# Single substitutions in a nanobody against a DUF2551 protein

The target was a DUF2551 domain-containing protein from Archaeoglobi, possibly one domain of it.

Target sequence: MREVVERLKAYLARDRTGLRRELLLIFLQGGKYSSSEIHDLLKSKGYDVNQKGVSAMIGIIGSRLGIIKSEGGDKRKYYLKKEYVELVREIVEANL

Starting nanobody (VHH), numbered sequentially along the chain: EVQLVESGGGLVQAGGSLRLSCVASGITIENILMAWYRQPPGNERDWVATIIKKVTVYADSVKGRFTVSRDNAKNTLYLQMNSLEPEDTATYYCWDDKNRIWGQGTLVTVSS

All structures and binding outcomes here were predicted by computer, not measured.

## R100->H

R100->H was flagged as probably far looser, by prediction, than the parent (the best design so far). In CDR3, R100 had formed a salt bridge with target E93, despite lying near the positive target R89. With histidine, which is shorter and mostly neutral, the model could not place the nanobody reliably, leaving the cause uncertain. R100 stayed.

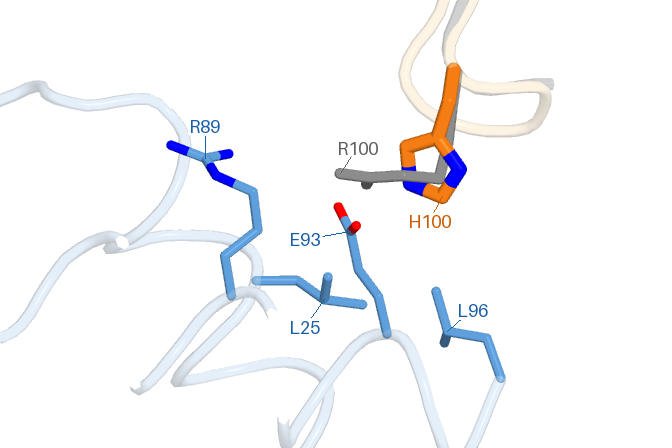
R100->H laid onto the parent's pose near target L25, R89, E93 and L96, with the old side chain gray, the new one orange and target residues blue. Here and below, any dashes link polar atoms that lie close in one sampled model; the description keeps to bonds found in a majority of the models.

## I52->H

The bottom line on I52->H was improved predicted binding. In CDR2, isoleucine had rested against the target's helical S44 and K45. Histidine kept that packing and added a hydrogen bond to S44, so its polar ring plausibly suited this polar surface. Elsewhere, binder T50 gained a hydrogen bond to target Y33, while binder D97 lost its salt bridge with target K45. This candidate became the parent.

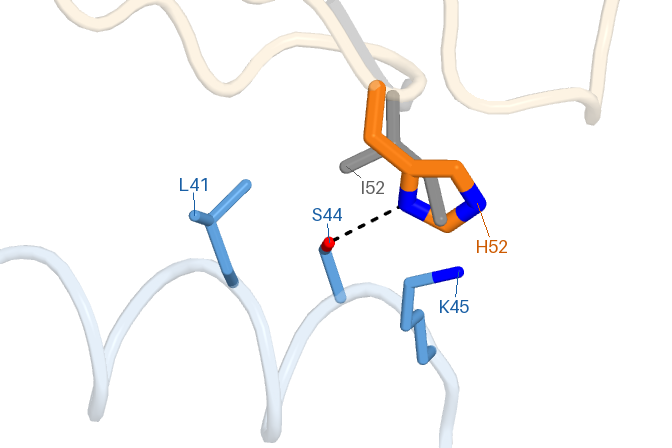
I52->H beside target L41, S44 and K45.

## K53->H

K53->H, compared with the parent, was predicted to reduce affinity. This CDR2 lysine had made a hydrogen bond to the backbone of target S44, whereas histidine only lay against that residue. Lysine's long, flexible chain may have delivered a donor where the ring could not. K53 was retained.

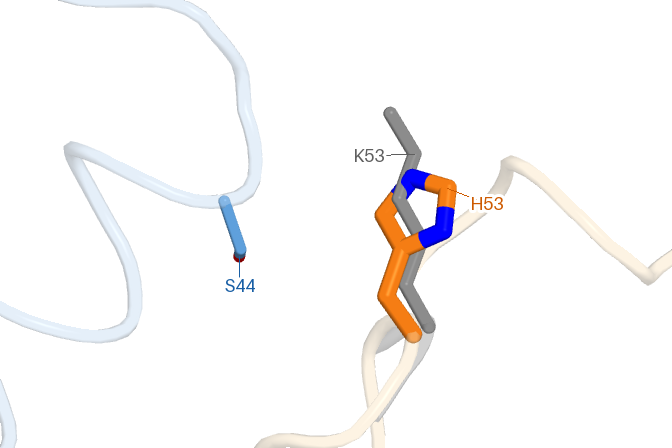
K53->H next to target S44.

## T50->F

The model flagged T50->F as probably much looser than the parent. The small CDR2 threonine had been hydrogen-bonded to Y33 in a target loop, and with phenylalanine no dependable binding arrangement emerged. A bulky ring without a hydroxyl would forfeit that bond and might crowd the interface. The substitution was dropped.

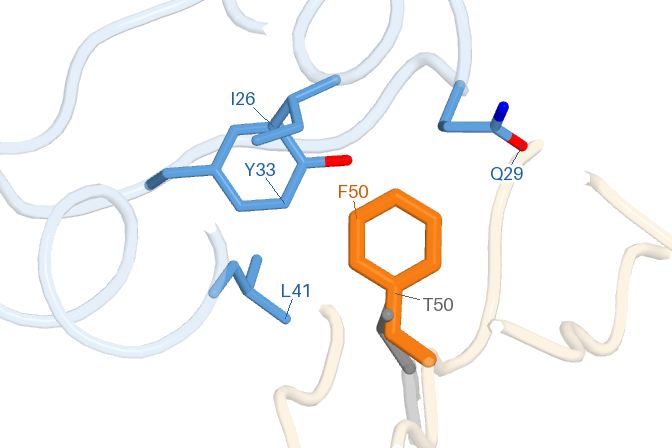
T50->F among target I26, Q29, Y33 and L41.

## D97->Y

For D97->Y, the bottom line was better computed binding. The CDR3 aspartate had leaned only on target Q29. Tyrosine spread across the target's helical L25, L28, Q29 and R89, with a backbone hydrogen bond to Q29 and another hydrogen bond to E93. Covering the leucines with an aromatic ring probably helped. Binder L33, A35 and W47 also gained contacts with target I26, Q29 and G30, respectively. Y97 was carried forward alongside H52.

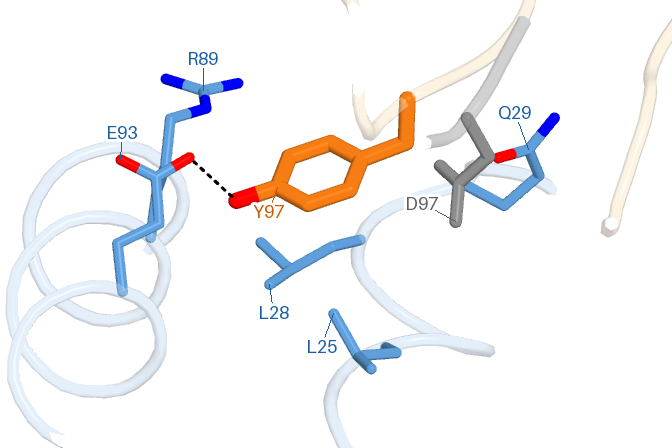
D97->Y with target L25, L28, Q29, R89 and E93, the old binder laid onto the new pose.

## L33->Q

Against the new parent, L33->Q was predicted to lower affinity. The CDR1 leucine had nestled against target I26, Q29 and K45. Glutamine formed hydrogen bonds with Q29 and K45 but left I26, and binder Y97 lost its backbone hydrogen bond to Q29. Polar groups must shed water to pair up, so the new bonds may not have repaid the lost hydrophobic contact. L33 remained.

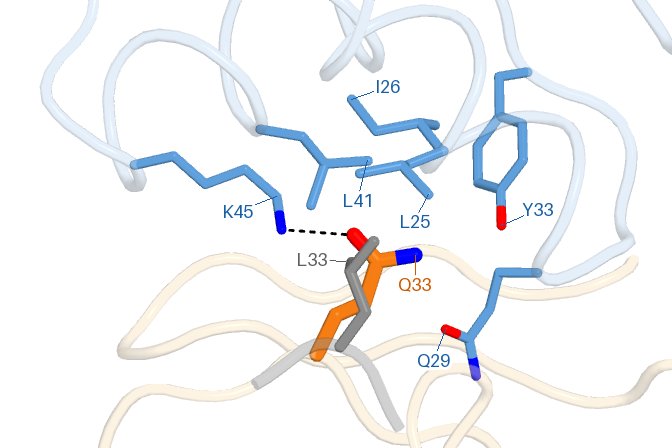
L33->Q surrounded by target L25, I26, Q29, Y33, L41 and K45.

## H52->V

H52->V was flagged as likely to bind far more loosely than the parent in the model. The complex became too uncertain for its contacts to be read. Valine's short, nonpolar side chain could not have reproduced histidine's hydrogen bond to target S44, and probably covered less of target K45. H52 was kept.

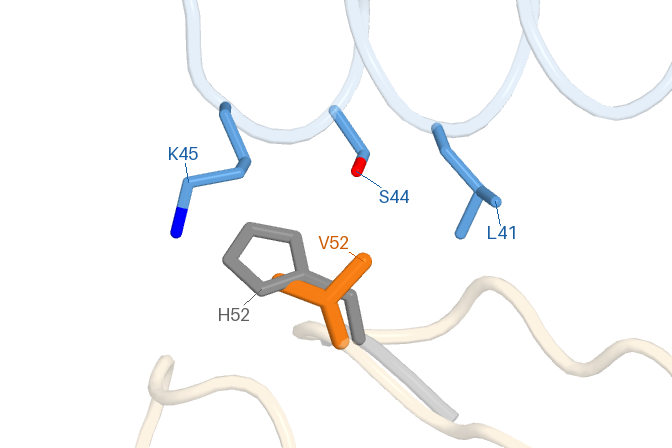
H52->V facing target L41, S44 and K45.

## A35->V

The bottom line on A35->V was essentially unaffected predicted binding. Both side chains at this CDR1 position touched target Q29. The extra bulk found no new partner, while binder L33 lost contact with target I26 and binder W95 lost a backbone hydrogen bond to Q29. Valine seemed tolerated without being useful, and the parent stood.

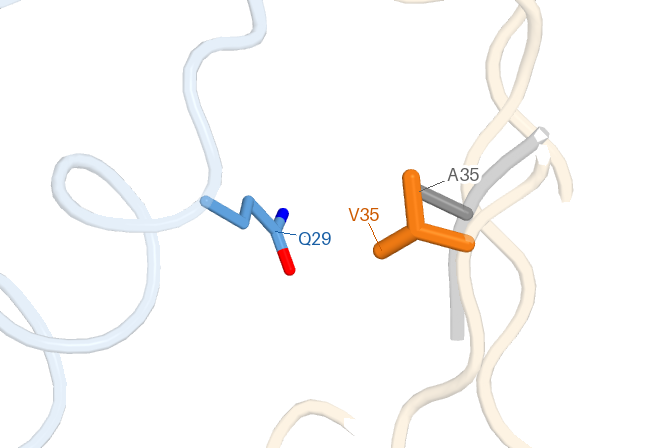
A35->V beside target Q29.

## R100->E

Relative to the parent, R100->E was predicted to reduce affinity sharply. Arginine's only notable neighbor in this parent was the like-charged target R89, so reversing the charge might have looked attractive. Instead, glutamate found no lasting partner, the nanobody shifted, and binder Y97 lost its packing against target Q29 and R89 and its hydrogen bond to E93. Repulsion from target E86 and E93, which flank R89, was one possible cause. The candidate was discarded.

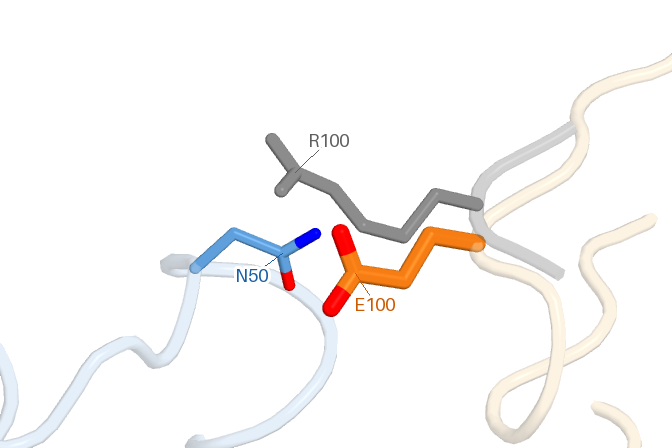
R100->E with target N50, the old binder laid onto the new pose.

## Y97->R

The prediction flagged Y97->R as probably looser than the parent. Arginine still touched target L25 and Q29 and formed a salt bridge with target E22, but it gave up tyrosine's contacts with L28, R89 and E93 and brought positive charge close to target K45. The salt bridge apparently could not make up for these costs. Y97 stayed.

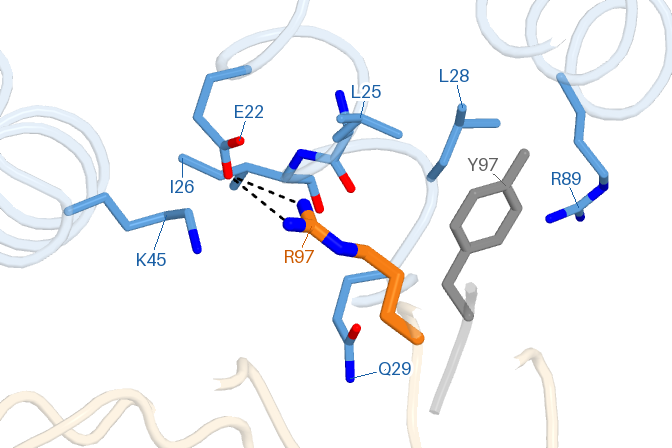
Y97->R among target E22, L25, I26, L28, Q29, K45 and R89.

## H52->I

For the reversion H52->I, the bottom line was much poorer predicted binding. Isoleucine lay against target L41 and K45 and made a backbone hydrogen bond to S44, but its side chain could offer none. Binder K53 also lost its bond to the S44 backbone, and binder A35 and W95 lost contacts with target Q29, though N31 and V57 gained contacts. Histidine may therefore have helped seat the wider interface, and it was retained.

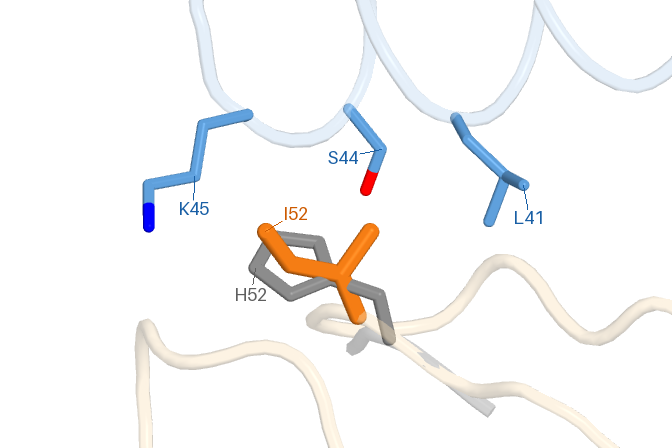
H52->I alongside target L41, S44 and K45.

## H52->W

H52->W, compared with the parent, was predicted to weaken binding greatly. No trustworthy placement of the nanobody was found. Tryptophan, like histidine, has a ring that can donate a hydrogen bond, but its size and geometry may not have fitted against target S44 and K45. H52 again stayed.

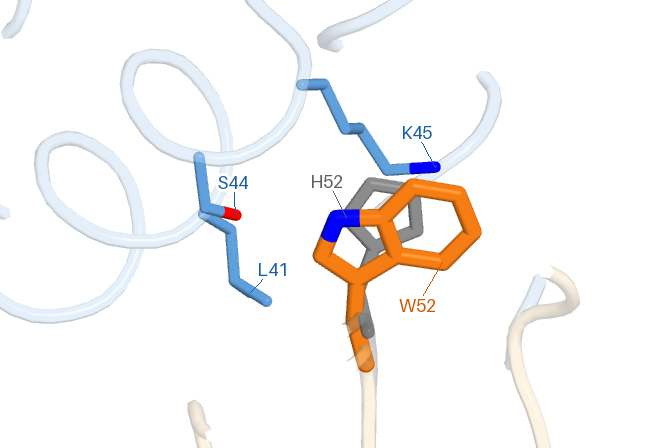
H52->W near target L41, S44 and K45.

## R100->N

R100->N was flagged as probably indistinguishable from the parent in computed binding. Asparagine only grazed target R89, removing the like-charge pairing without adding a bond. A positive charge thus seemed dispensable in this parent. The contacts did not explain why asparagine was tolerated when histidine, in the starting design, had not been. R100 remained.

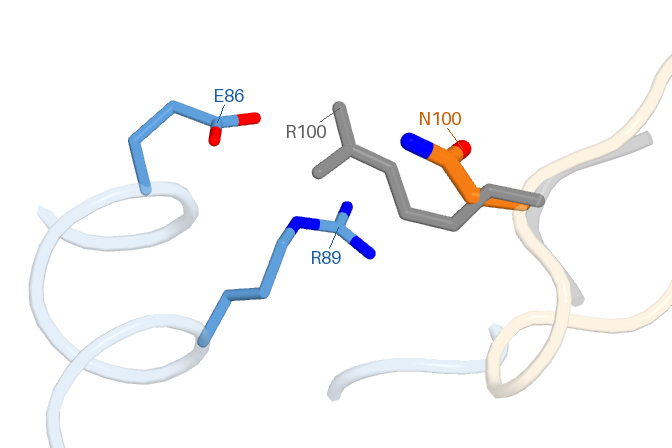
R100->N close to target E86 and R89.

## W95->N

The bottom line on W95->N was stronger predicted binding. The CDR3 tryptophan had made a backbone hydrogen bond to target Q29, which asparagine merely brushed. The gains lay elsewhere: binder L33 reached target L25, framework Y37 gained a hydrogen bond to Q29, and binder H52 added a backbone hydrogen bond to target S44. Removing bulk may have let these neighbors settle, although binder A35 lost contact with Q29, and Y97 lost its packing against target R89 and its bond to E93. N95 joined H52 and Y97 in the parent.

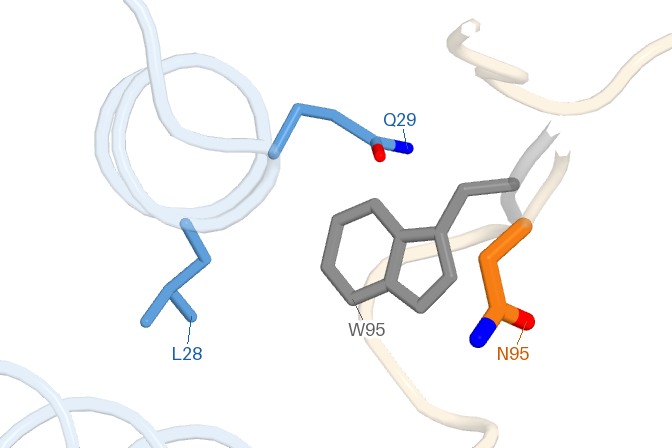
W95->N beside target L28 and Q29.

## K54->E

Set against that parent, K54->E was predicted to preserve affinity. Neither residue at this CDR2 position held a consistent contact with the target, which probably explained why reversing the charge mattered so little. Binder H52 lost its backbone hydrogen bond to target S44 without evident cost. The substitution was not adopted.

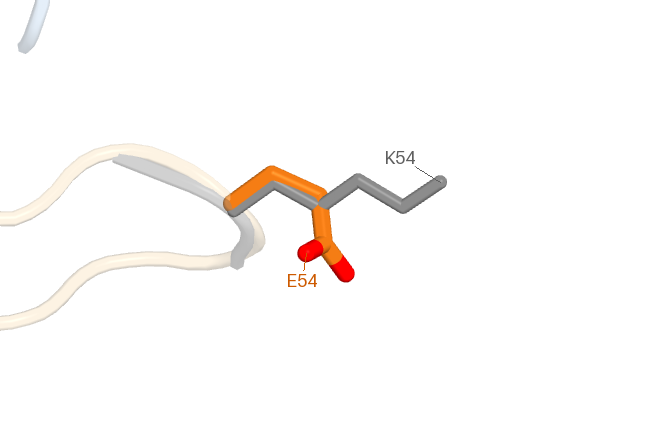
K54->E, with no target residue close enough to be drawn.

## V57->N

The model flagged V57->N as probably far looser than the parent. In CDR2, valine had sat against target Y33, E37 and L41, and with asparagine the model reached no convincing complex. The two side chains are similar in size, so putting a polar amide against the tyrosine ring and leucine was the likelier problem. V57 was kept.

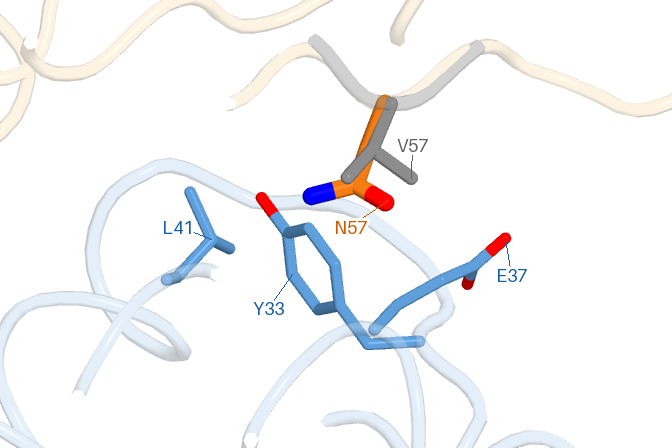
V57->N laid onto the parent's pose at target Y33, E37 and L41.

## Y97->L

For Y97->L, the bottom line was poorer computed binding. Leucine kept contact with target L25 and Q29 but missed L28, and the hydrogen bonds that Y97 had made involving backbone at Q29 and R89 disappeared. Binder L33 also lost contact with target L25 and K45. Hydrophobicity alone seemed insufficient without tyrosine's reach, and Y97 remained.

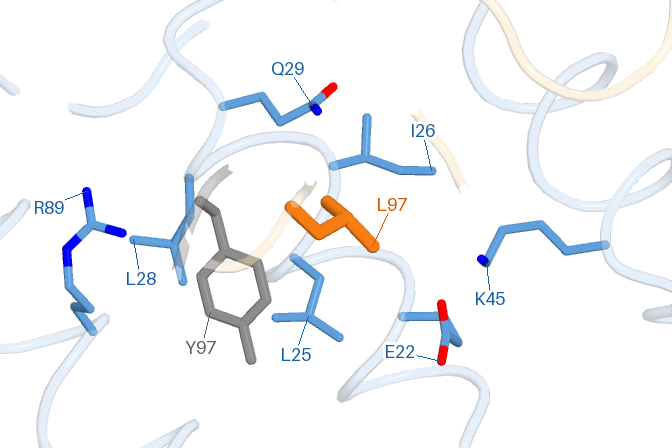
Y97->L amid target E22, L25, I26, L28, Q29, K45 and R89.

## K98->H

K98->H, compared with the parent, was predicted to leave affinity about the same. The CDR3 lysine had skimmed target E93 and L96, and histidine skimmed those along with L25 and R89. Such light contacts probably contributed little either way. The parent was unchanged.

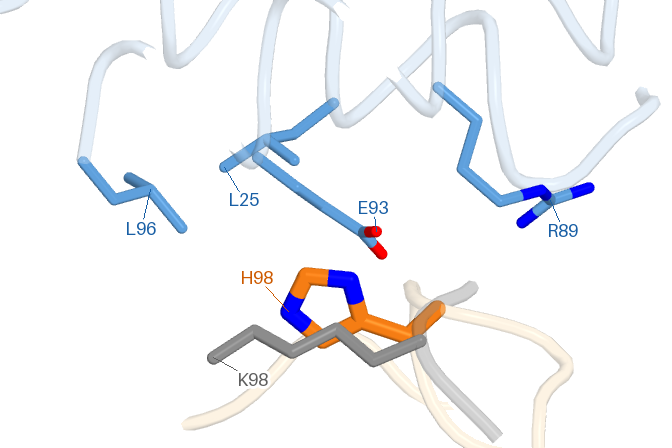
K98->H near target L25, R89, E93 and L96.

## The resulting design

The best design overall carried I52->H, D97->Y and W95->N. It was predicted to bind far better than the starting nanobody, with a confidently modelled interface.

Final sequence: EVQLVESGGGLVQAGGSLRLSCVASGITIENILMAWYRQPPGNERDWVATIHKKVTVYADSVKGRFTVSRDNAKNTLYLQMNSLEPEDTATYYCNDYKNRIWGQGTLVTVSS

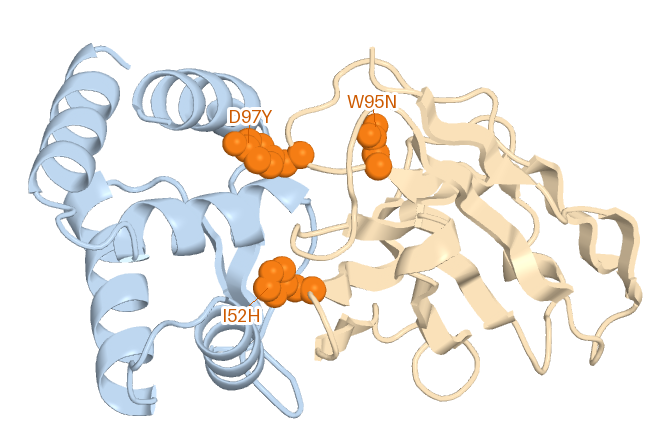
The whole final complex, with the target pale blue, the binder pale orange and the side chains that differ from the start as orange spheres.

## What this target wanted from a binder

Along the target helix bearing L25, I26, L28 and Q29, the predictions favored broad hydrophobic cover from binder L33 and Y97, with hydrogen bonds around Q29. Tyrosine at 97 outdid aspartate, arginine and leucine. At binder 95, asparagine was preferred to tryptophan, apparently for the room it left.

At target S44 and K45, they favored a medium-sized polar ring at binder 52 and lysine at 53 to reach the S44 backbone. Around target Y33 and L41, they favored the small, hydrogen-bonding T50 and the nonpolar V57. The binder's framework contributed Y37 at target Q29, W47 across the G30 to Y33 loop, and salt bridges from E44, D60 and K63 to target K82, K77 and E37, though none of these positions was varied.

The predictions argued against polar amides at binder 33 and 57, phenylalanine at 50, histidine at 53, and valine, isoleucine or tryptophan at 52. At binder 100, arginine ended up in salt bridges with target E86 and E93; asparagine had been tolerated, while glutamate and histidine were strongly disfavored. The substitutions tried at binder 35, 54 and 98 made little predicted difference.